The target was a late embryogenesis abundant protein, D-34-like, from Salvia: MNTNEEESPKAAEPIKYGDVFSVSGELAAAPIAPQDAAAVAAAEKSVLGVTPRSGVALVMKSAAEHNEQHGFVRHDDVTAAVKESGTEIAETTVVGHRLISESVGGQLLWRFTMDE

The starting binder was an antibody Fv: VH: DVQLQESGPSLVKPSQTLSLTCSVTGDSIDSTFWSWIRKFPGNRLEYMGYVFLNDITFYNPSLKSRISITRDTSKNQYYLDLNSVTTEDTATYYCANRQLRYWGQGTLVTVSA VL: DIVLTQSPATLSVTPGNSVSLSCRASQSISNYLHWYQQKSHESPRLLIKFASTRLSGIPSRFSGSGSGTDFTLSINSVETEDFGMYFCQQSFQLPPTFGGGTKLEIK

A model of the two together, with the target as the first chain:
């Protein structure tokens, strides 16, 4: 089986959660997978009604697309963190703002605000 | 190892656009997101923003629409443009990788008439 | 924005003595607090990530502790190369923010 790993001399490494988010442990070393990105995007739409510009799904989608195009992951791949512990989006309303927290595998990826 | 180096003018006049380049060696700019940070006189640090694959960006709301961060994969460089500068934008500007582990050496930009 | 308050602003110490630097967050940030050293004319150097994890190559005399809102950087037996500025930084919420710094200087 030929992989892009042998023929990718430049950015020939997967983009991992630890490369783009401040996470630790096994998650930090895990390549961002396409089904992880899809799960977070679905959760964003379900909970927030939109895919926010400051949300993590857009970053994850780009990273997973890179990993898939270079053969580091397959389209149907999902990380153990998402498969076993899932994703979480928590929202708190403060005066004039929605405060959003996005997590994977129990670890916070980003926290940001949205205006109403 | 990963090295970052800022380049650009050291003096900019008020109302002009401050433009800086960060050159990256030892890693591809496709591998993570890349940040700009500045340090004001008096040692206050401010995170300015980042750029990532597919030109996904984050900009600190304190900078609003004045900031633009772009990249050029073929040169392995990314850029800062800060519009309509004032003397309050005088600072040492740093480029940095993923949440500030590897930093450039910094470049002082003075905004004065 | 999450405000990080560092104290004291200046800490004078004789080499060989131990010190503690404080960083307090305006709201809980769990352990998403990182410590940097910056010497004159140098860029910041990451020392401690996630409150207590020392980076490879950082001397063992540096240690970090705390969670939630109160964090401490400890330096046991300060050496002459340790003098400079120390900053804390949070990665809990966008935008990342920094403390105002503590200057560690020779007494």

The site spanned target residues I15 to S24, a helical face from L58 to H66, and a strand from L108 to F112. Binder residues are marked VH or VL, and numbering runs sequentially along each chain rather than by an antibody scheme. All structures and binding changes were computed, not measured in the lab.

## Design 1: VH L53I, VL L94V

In our computational screen, VH L53I with VL L94V was predicted to strengthen binding. VH I53 kept the leucine's contacts with target S62 and H66, while the shorter VL V94 lost target F112 and only grazed W110 and R111. These contacts did not explain the gain. The pair became the parent sequence, the base for further mutations.

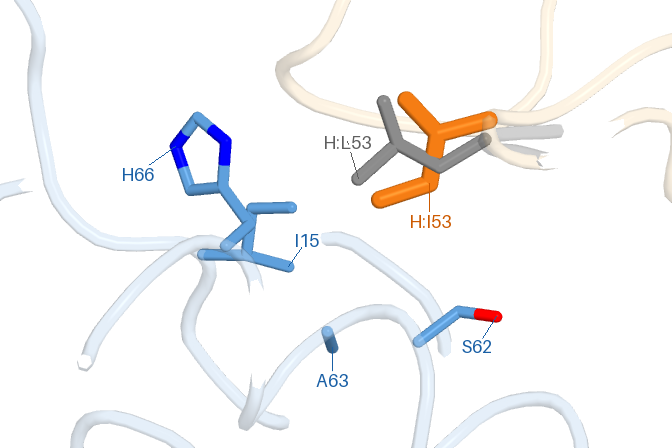
VH L53I near target S62 and H66, with the old side chain gray, the new one orange and target residues blue. Throughout, dashed lines are the polar contacts of just the one model drawn; the text counts only contacts that most of the models share.

## Design 2: VH G26V, VH Y50P

When VH G26V and VH Y50P were applied, predicted binding went down. VH 26 lost its backbone hydrogen bond to target K10, VH 50 lost a light touch on target W110, and the pose shifted. Removing glycine and adding proline both restrict the backbone, so either may have disturbed the loops. Neither was kept.

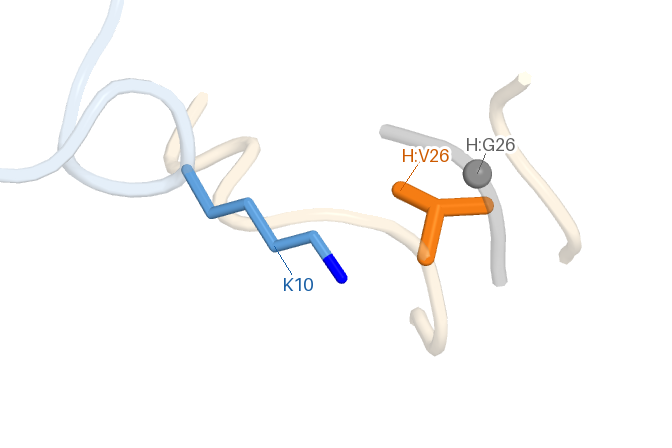
VH G26V beside target K10.

## Design 3: VL Y32K

The VL Y32K variant performed far worse than the parent sequence in the model and was dropped. The CDR-L1 tyrosine had rested against target L108, and with lysine the binder could not be placed reliably. Lost aromatic packing may have mattered in this background.

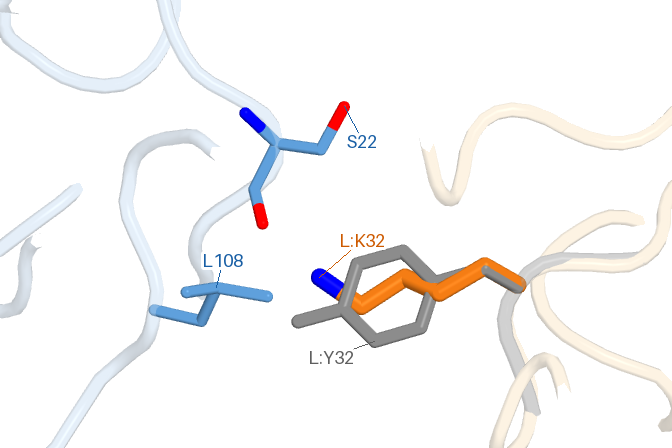
VL Y32K laid onto the parent pose, near target S22 and L108.

## Design 4: VH S31K, VH R98S

Binding was modelled for VH S31K with VH R98S, which hurt it and left the pose uncertain. VH S31 had only brushed the target, but VH R98 in CDR-H3 had packed against target V20 and F21 and hydrogen-bonded to D19, F21 and S22. Serine was probably too small to replace it, although neither mutation was tested alone. The parent sequence stayed.

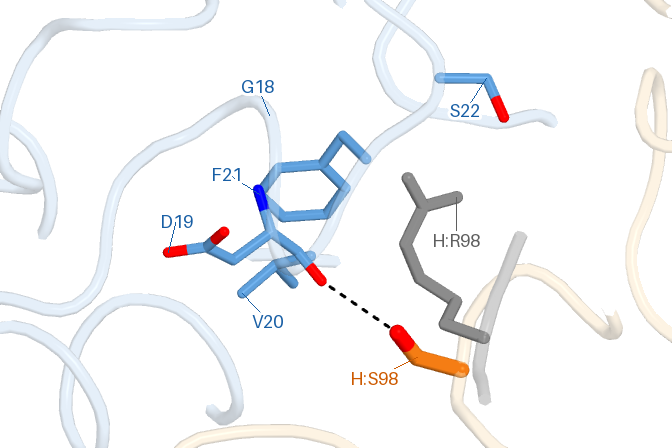
VH R98S beside target G18 to S22.

## Design 5: VH S31L, VL Y32D

In this model, VH S31L with VL Y32D appeared to leave the binder far worse at binding, and both were discarded. No dependable pose emerged. Aspartate would be a poor partner for hydrophobic target L108, though the bulkier VH L31, near target I15, could also have contributed.

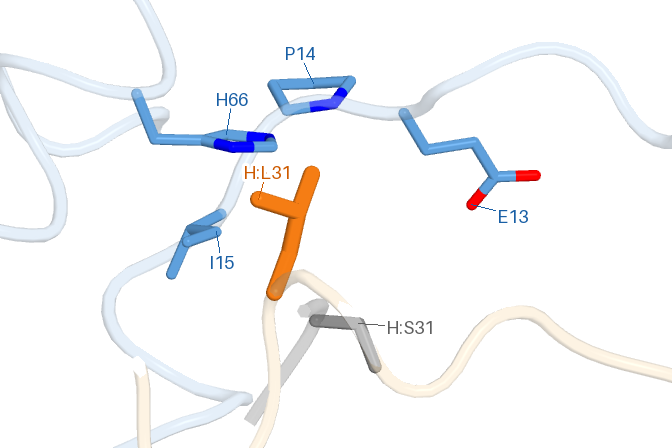
VH S31L laid onto the parent pose, near target P14, I15 and H66.

## Design 6: VH F52L

Grafting VH F52L onto the parent sequence greatly loosened its predicted grip. The CDR-H2 ring had nestled among target I15, V20, V59 and A63, bridging two parts of the site. Leucine gave no trustworthy pose, perhaps because it could not fill that hydrophobic space. Phenylalanine was retained.

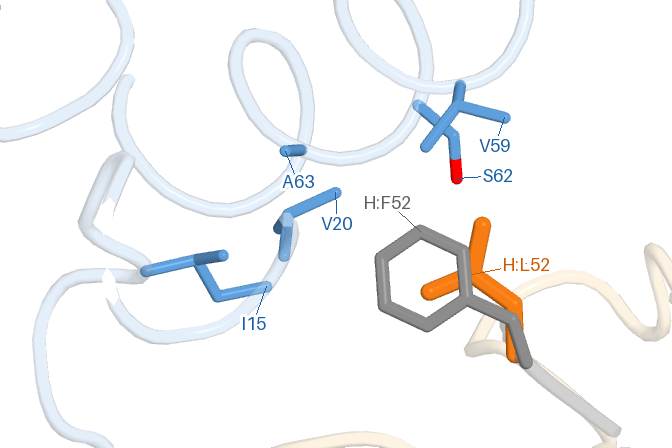
VH F52L among target I15, V20, V59, S62 and A63.

## Design 7: VH F33L, VL Y32K

In our screen, VH F33L with VL Y32K was predicted to strengthen binding. VH L33 in CDR-H1 kept target V20 but gave up V59 and W110, while VL K32 hydrogen-bonded to the backbone of target S22 and L108. The same lysine had fared badly alone in design 3, so VH F33L made the difference in its presence, possibly by letting the Fv settle where those bonds could form. Both were carried forward.

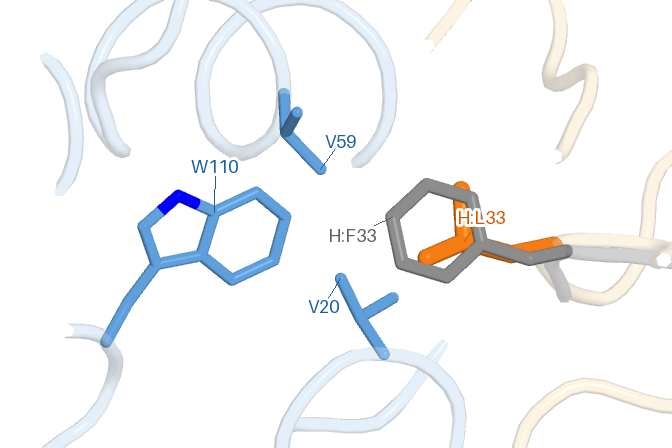
VH F33L near target V20, V59 and W110.

## Design 8: VH Y50W

With VH Y50W applied, predicted binding went up sharply. The CDR-H2 tyrosine had contacted only target W110, whereas tryptophan also reached V59. Its larger ring probably tied the helix and strand into one hydrophobic patch. It joined the parent sequence.

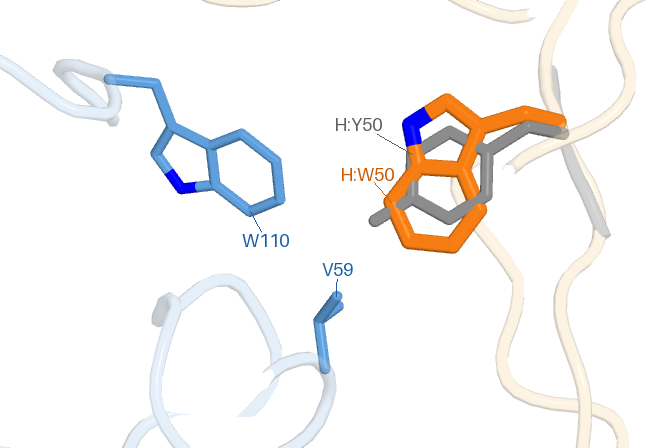
VH Y50W beside target V59 and W110.

## Design 9: VH F58K

The VH F58K variant was predicted to perform far worse than the parent sequence and was set aside. The phenylalanine had made no lasting target contact, and lysine gained a hydrogen bond to target S54. Elsewhere, however, VL K32 lost its packing on target L108, and VL F92 its backbone bond to target R111. Those losses may have outweighed the new bond.

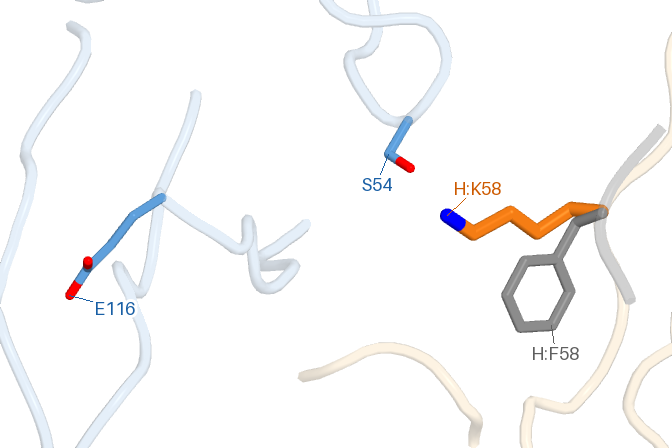
VH F58K near target S54 and E116.

## Design 10: VH R98E

Binding was computed for VH R98E, which hurt it severely. Arginine had lain against target D19 and V20 and bonded to the V20 backbone. Glutamate cannot donate that hydrogen bond and may have been repelled by D19, though no reliable pose was available to check. It was rejected.

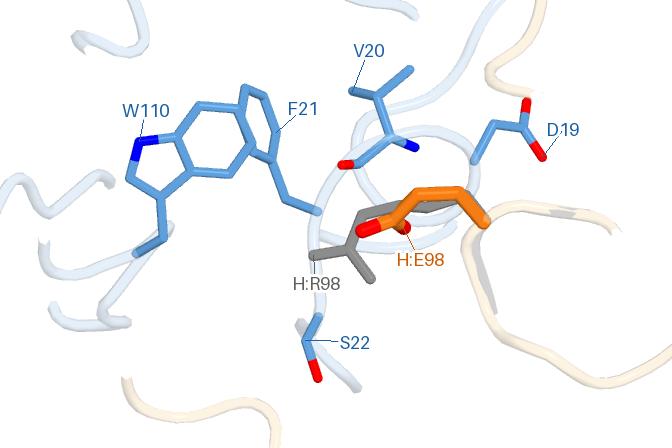
VH R98E laid onto the parent pose, near target D19 to S22 and W110.

## Design 11: VH R98Y, VL V94L

In this model, VH R98Y with VL V94L appeared to leave the binder better at binding. VH Y98 traded a backbone hydrogen bond for packing across target V20, F21 and W110. VL L94, the starting residue restored, reached target F112 again. Fuller coverage of these aromatic residues plausibly explained the joint gain, and both mutations were kept.

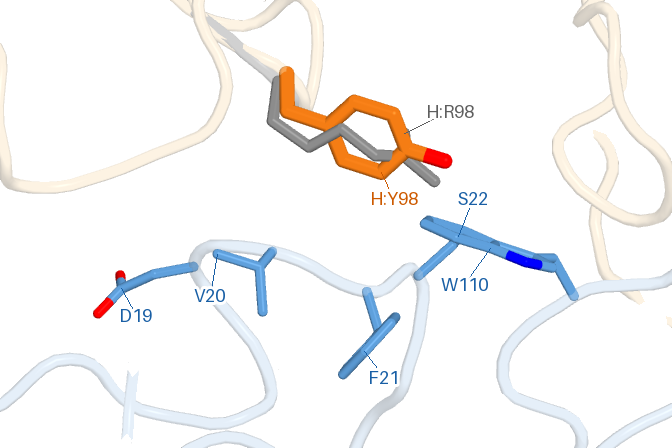
VH R98Y near target V20, F21 and W110.

## Design 12: VH D30L, VH S31G

Grafting VH D30L and VH S31G onto the parent sequence loosened its modelled grip substantially. Both CDR-H1 positions only skimmed the target before and after, yet VH F52, VL K32 and VL F50 lost packing on target S62, L108 and S24, respectively. The effect was probably indirect, perhaps through loop shape. The pair was dropped.

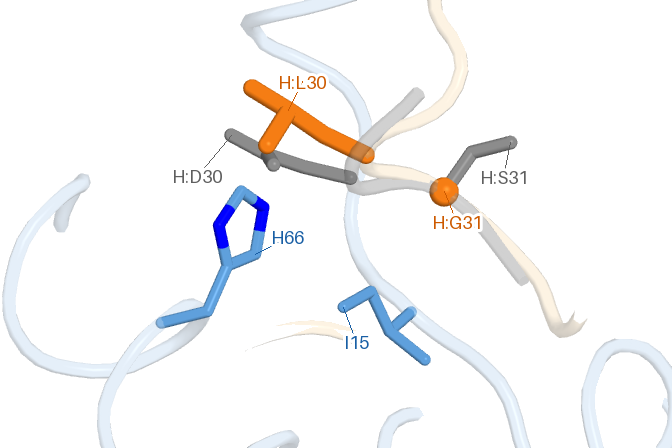
VH D30L and VH S31G near target I15 and H66.

## Design 13: VL Q93G, VL L94W

In our screen, VL Q93G with VL L94W was predicted to weaken binding greatly. In CDR-L3, glycine gave up glutamine's hydrogen bond and packing with target R111, while tryptophan kept target F112 but lost W110. VH L33 and VH Y98 also lost that target residue, suggesting a disrupted hydrophobic cluster. Neither mutation was retained.

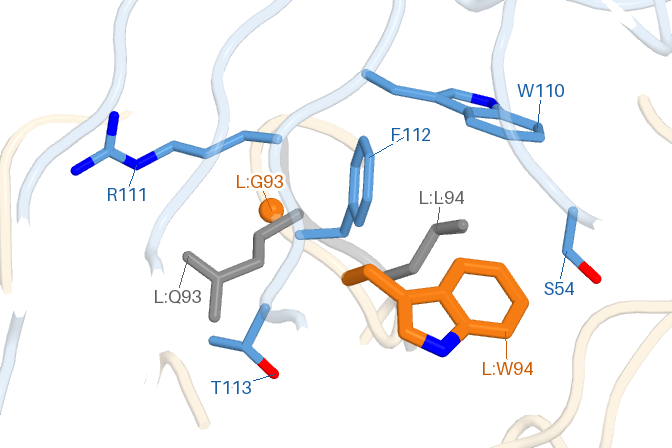
VL Q93G and VL L94W beside target W110, R111 and F112.

## Design 14: VH L33E, VL F50Y

When VH L33E and VL F50Y were applied, predicted binding fell steeply and the pose became uncertain. VH L33 had touched target V20 and W110, and VL F50 had lain along target S22 to S24. Placing a charge among hydrophobic residues seemed the likelier cause, but the mutations were not separated. Both were discarded.

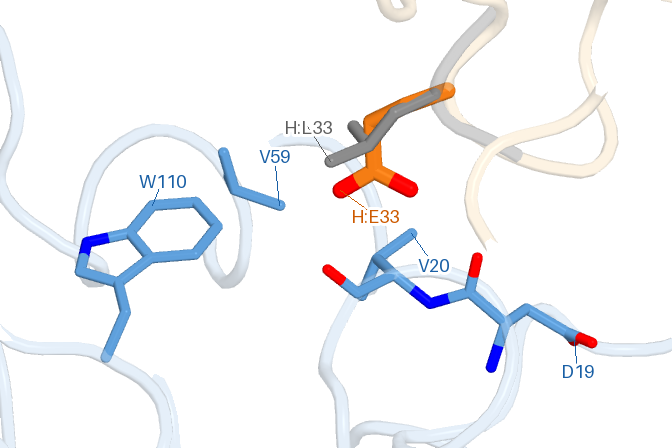
VH L33E laid onto the parent pose, near target D19, V20, V59 and W110.

## Design 15: VH Y98I, VL K32Q

The variant with VH Y98I and VL K32Q performed worse in the model than the parent sequence, which stayed in place. Isoleucine held target V20 but missed F21 and W110, and glutamine bonded to the backbone of target S22 but lost L108. Each seemed to lack its predecessor's reach.

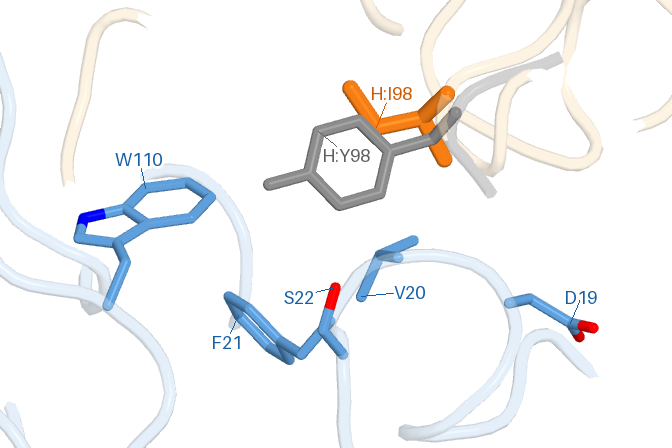
VH Y98I near target V20, F21 and W110.

## Design 16: VH Y98F, VL S91R

Binding was modelled for VH Y98F with VL S91R, which neither helped nor hurt appreciably. Phenylalanine kept target V20 and F21 but lost W110, and arginine gave up serine's hydrogen bond to target S22. The contacts did not show why these losses were tolerated. The parent sequence was unchanged.

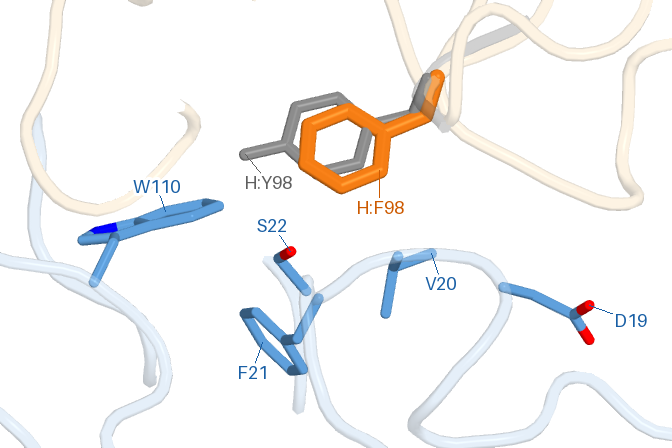
VH Y98F near target V20, F21 and W110.

## What the predictions favored

Design 11 was the best overall, with a confidently modelled interface and far better predicted binding than the start. It carried VH F33L, VH Y50W, VH L53I, VH R98Y and VL Y32K: VH: DVQLQESGPSLVKPSQTLSLTCSVTGDSIDSTLWSWIRKFPGNRLEYMGWVFINDITFYNPSLKSRISITRDTSKNQYYLDLNSVTTEDTATYYCANYQLRYWGQGTLVTVSA VL: DIVLTQSPATLSVTPGNSVSLSCRASQSISNKLHWYQQKSHESPRLLIKFASTRLSGIPSRFSGSGSGTDFTLSINSVETEDFGMYFCQQSFQLPPTFGGGTKLEIK

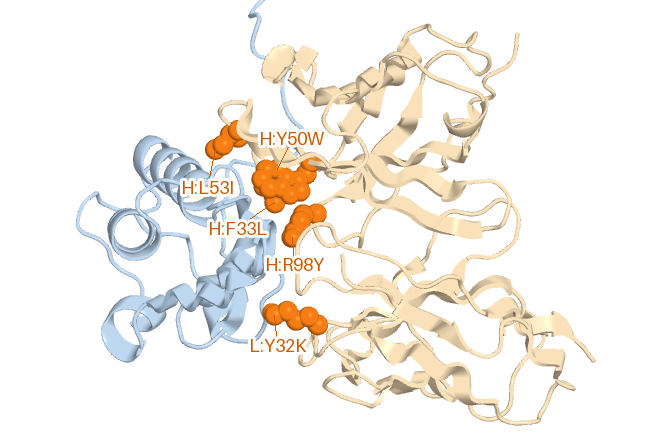
The final complex, with the target pale blue, the binder pale orange and side chains that differ from the start as orange spheres.

The predictions favored hydrophobic cover over target V20, V59 and W110. This meant large aromatics at VH 50 and VH 52, tryptophan and phenylalanine respectively, and an aromatic ring at VH 98 that also reached target F21. Aliphatic residues at VH 33, VH 53 and VL 94 completed the packing, although these were only varied in pairs.

Around that core, the favored design used hydrogen bonds from VL Q93 to target R111 and from VL K32 to the backbone of target S22 and L108. That lysine was favored with VH L33 but not with VH F33, so a mutation that loses alone can deserve a second look in combination.

The predictions argued against a smaller side chain at VH 52, glutamate at VH 98 and lysine at VH 58. Paired mutations also cautioned against acids at VH 33 or VL 32, proline at VH 50, glycine and tryptophan at VL 93 and VL 94, and treating lightly contacting CDR-H1 positions as free to change.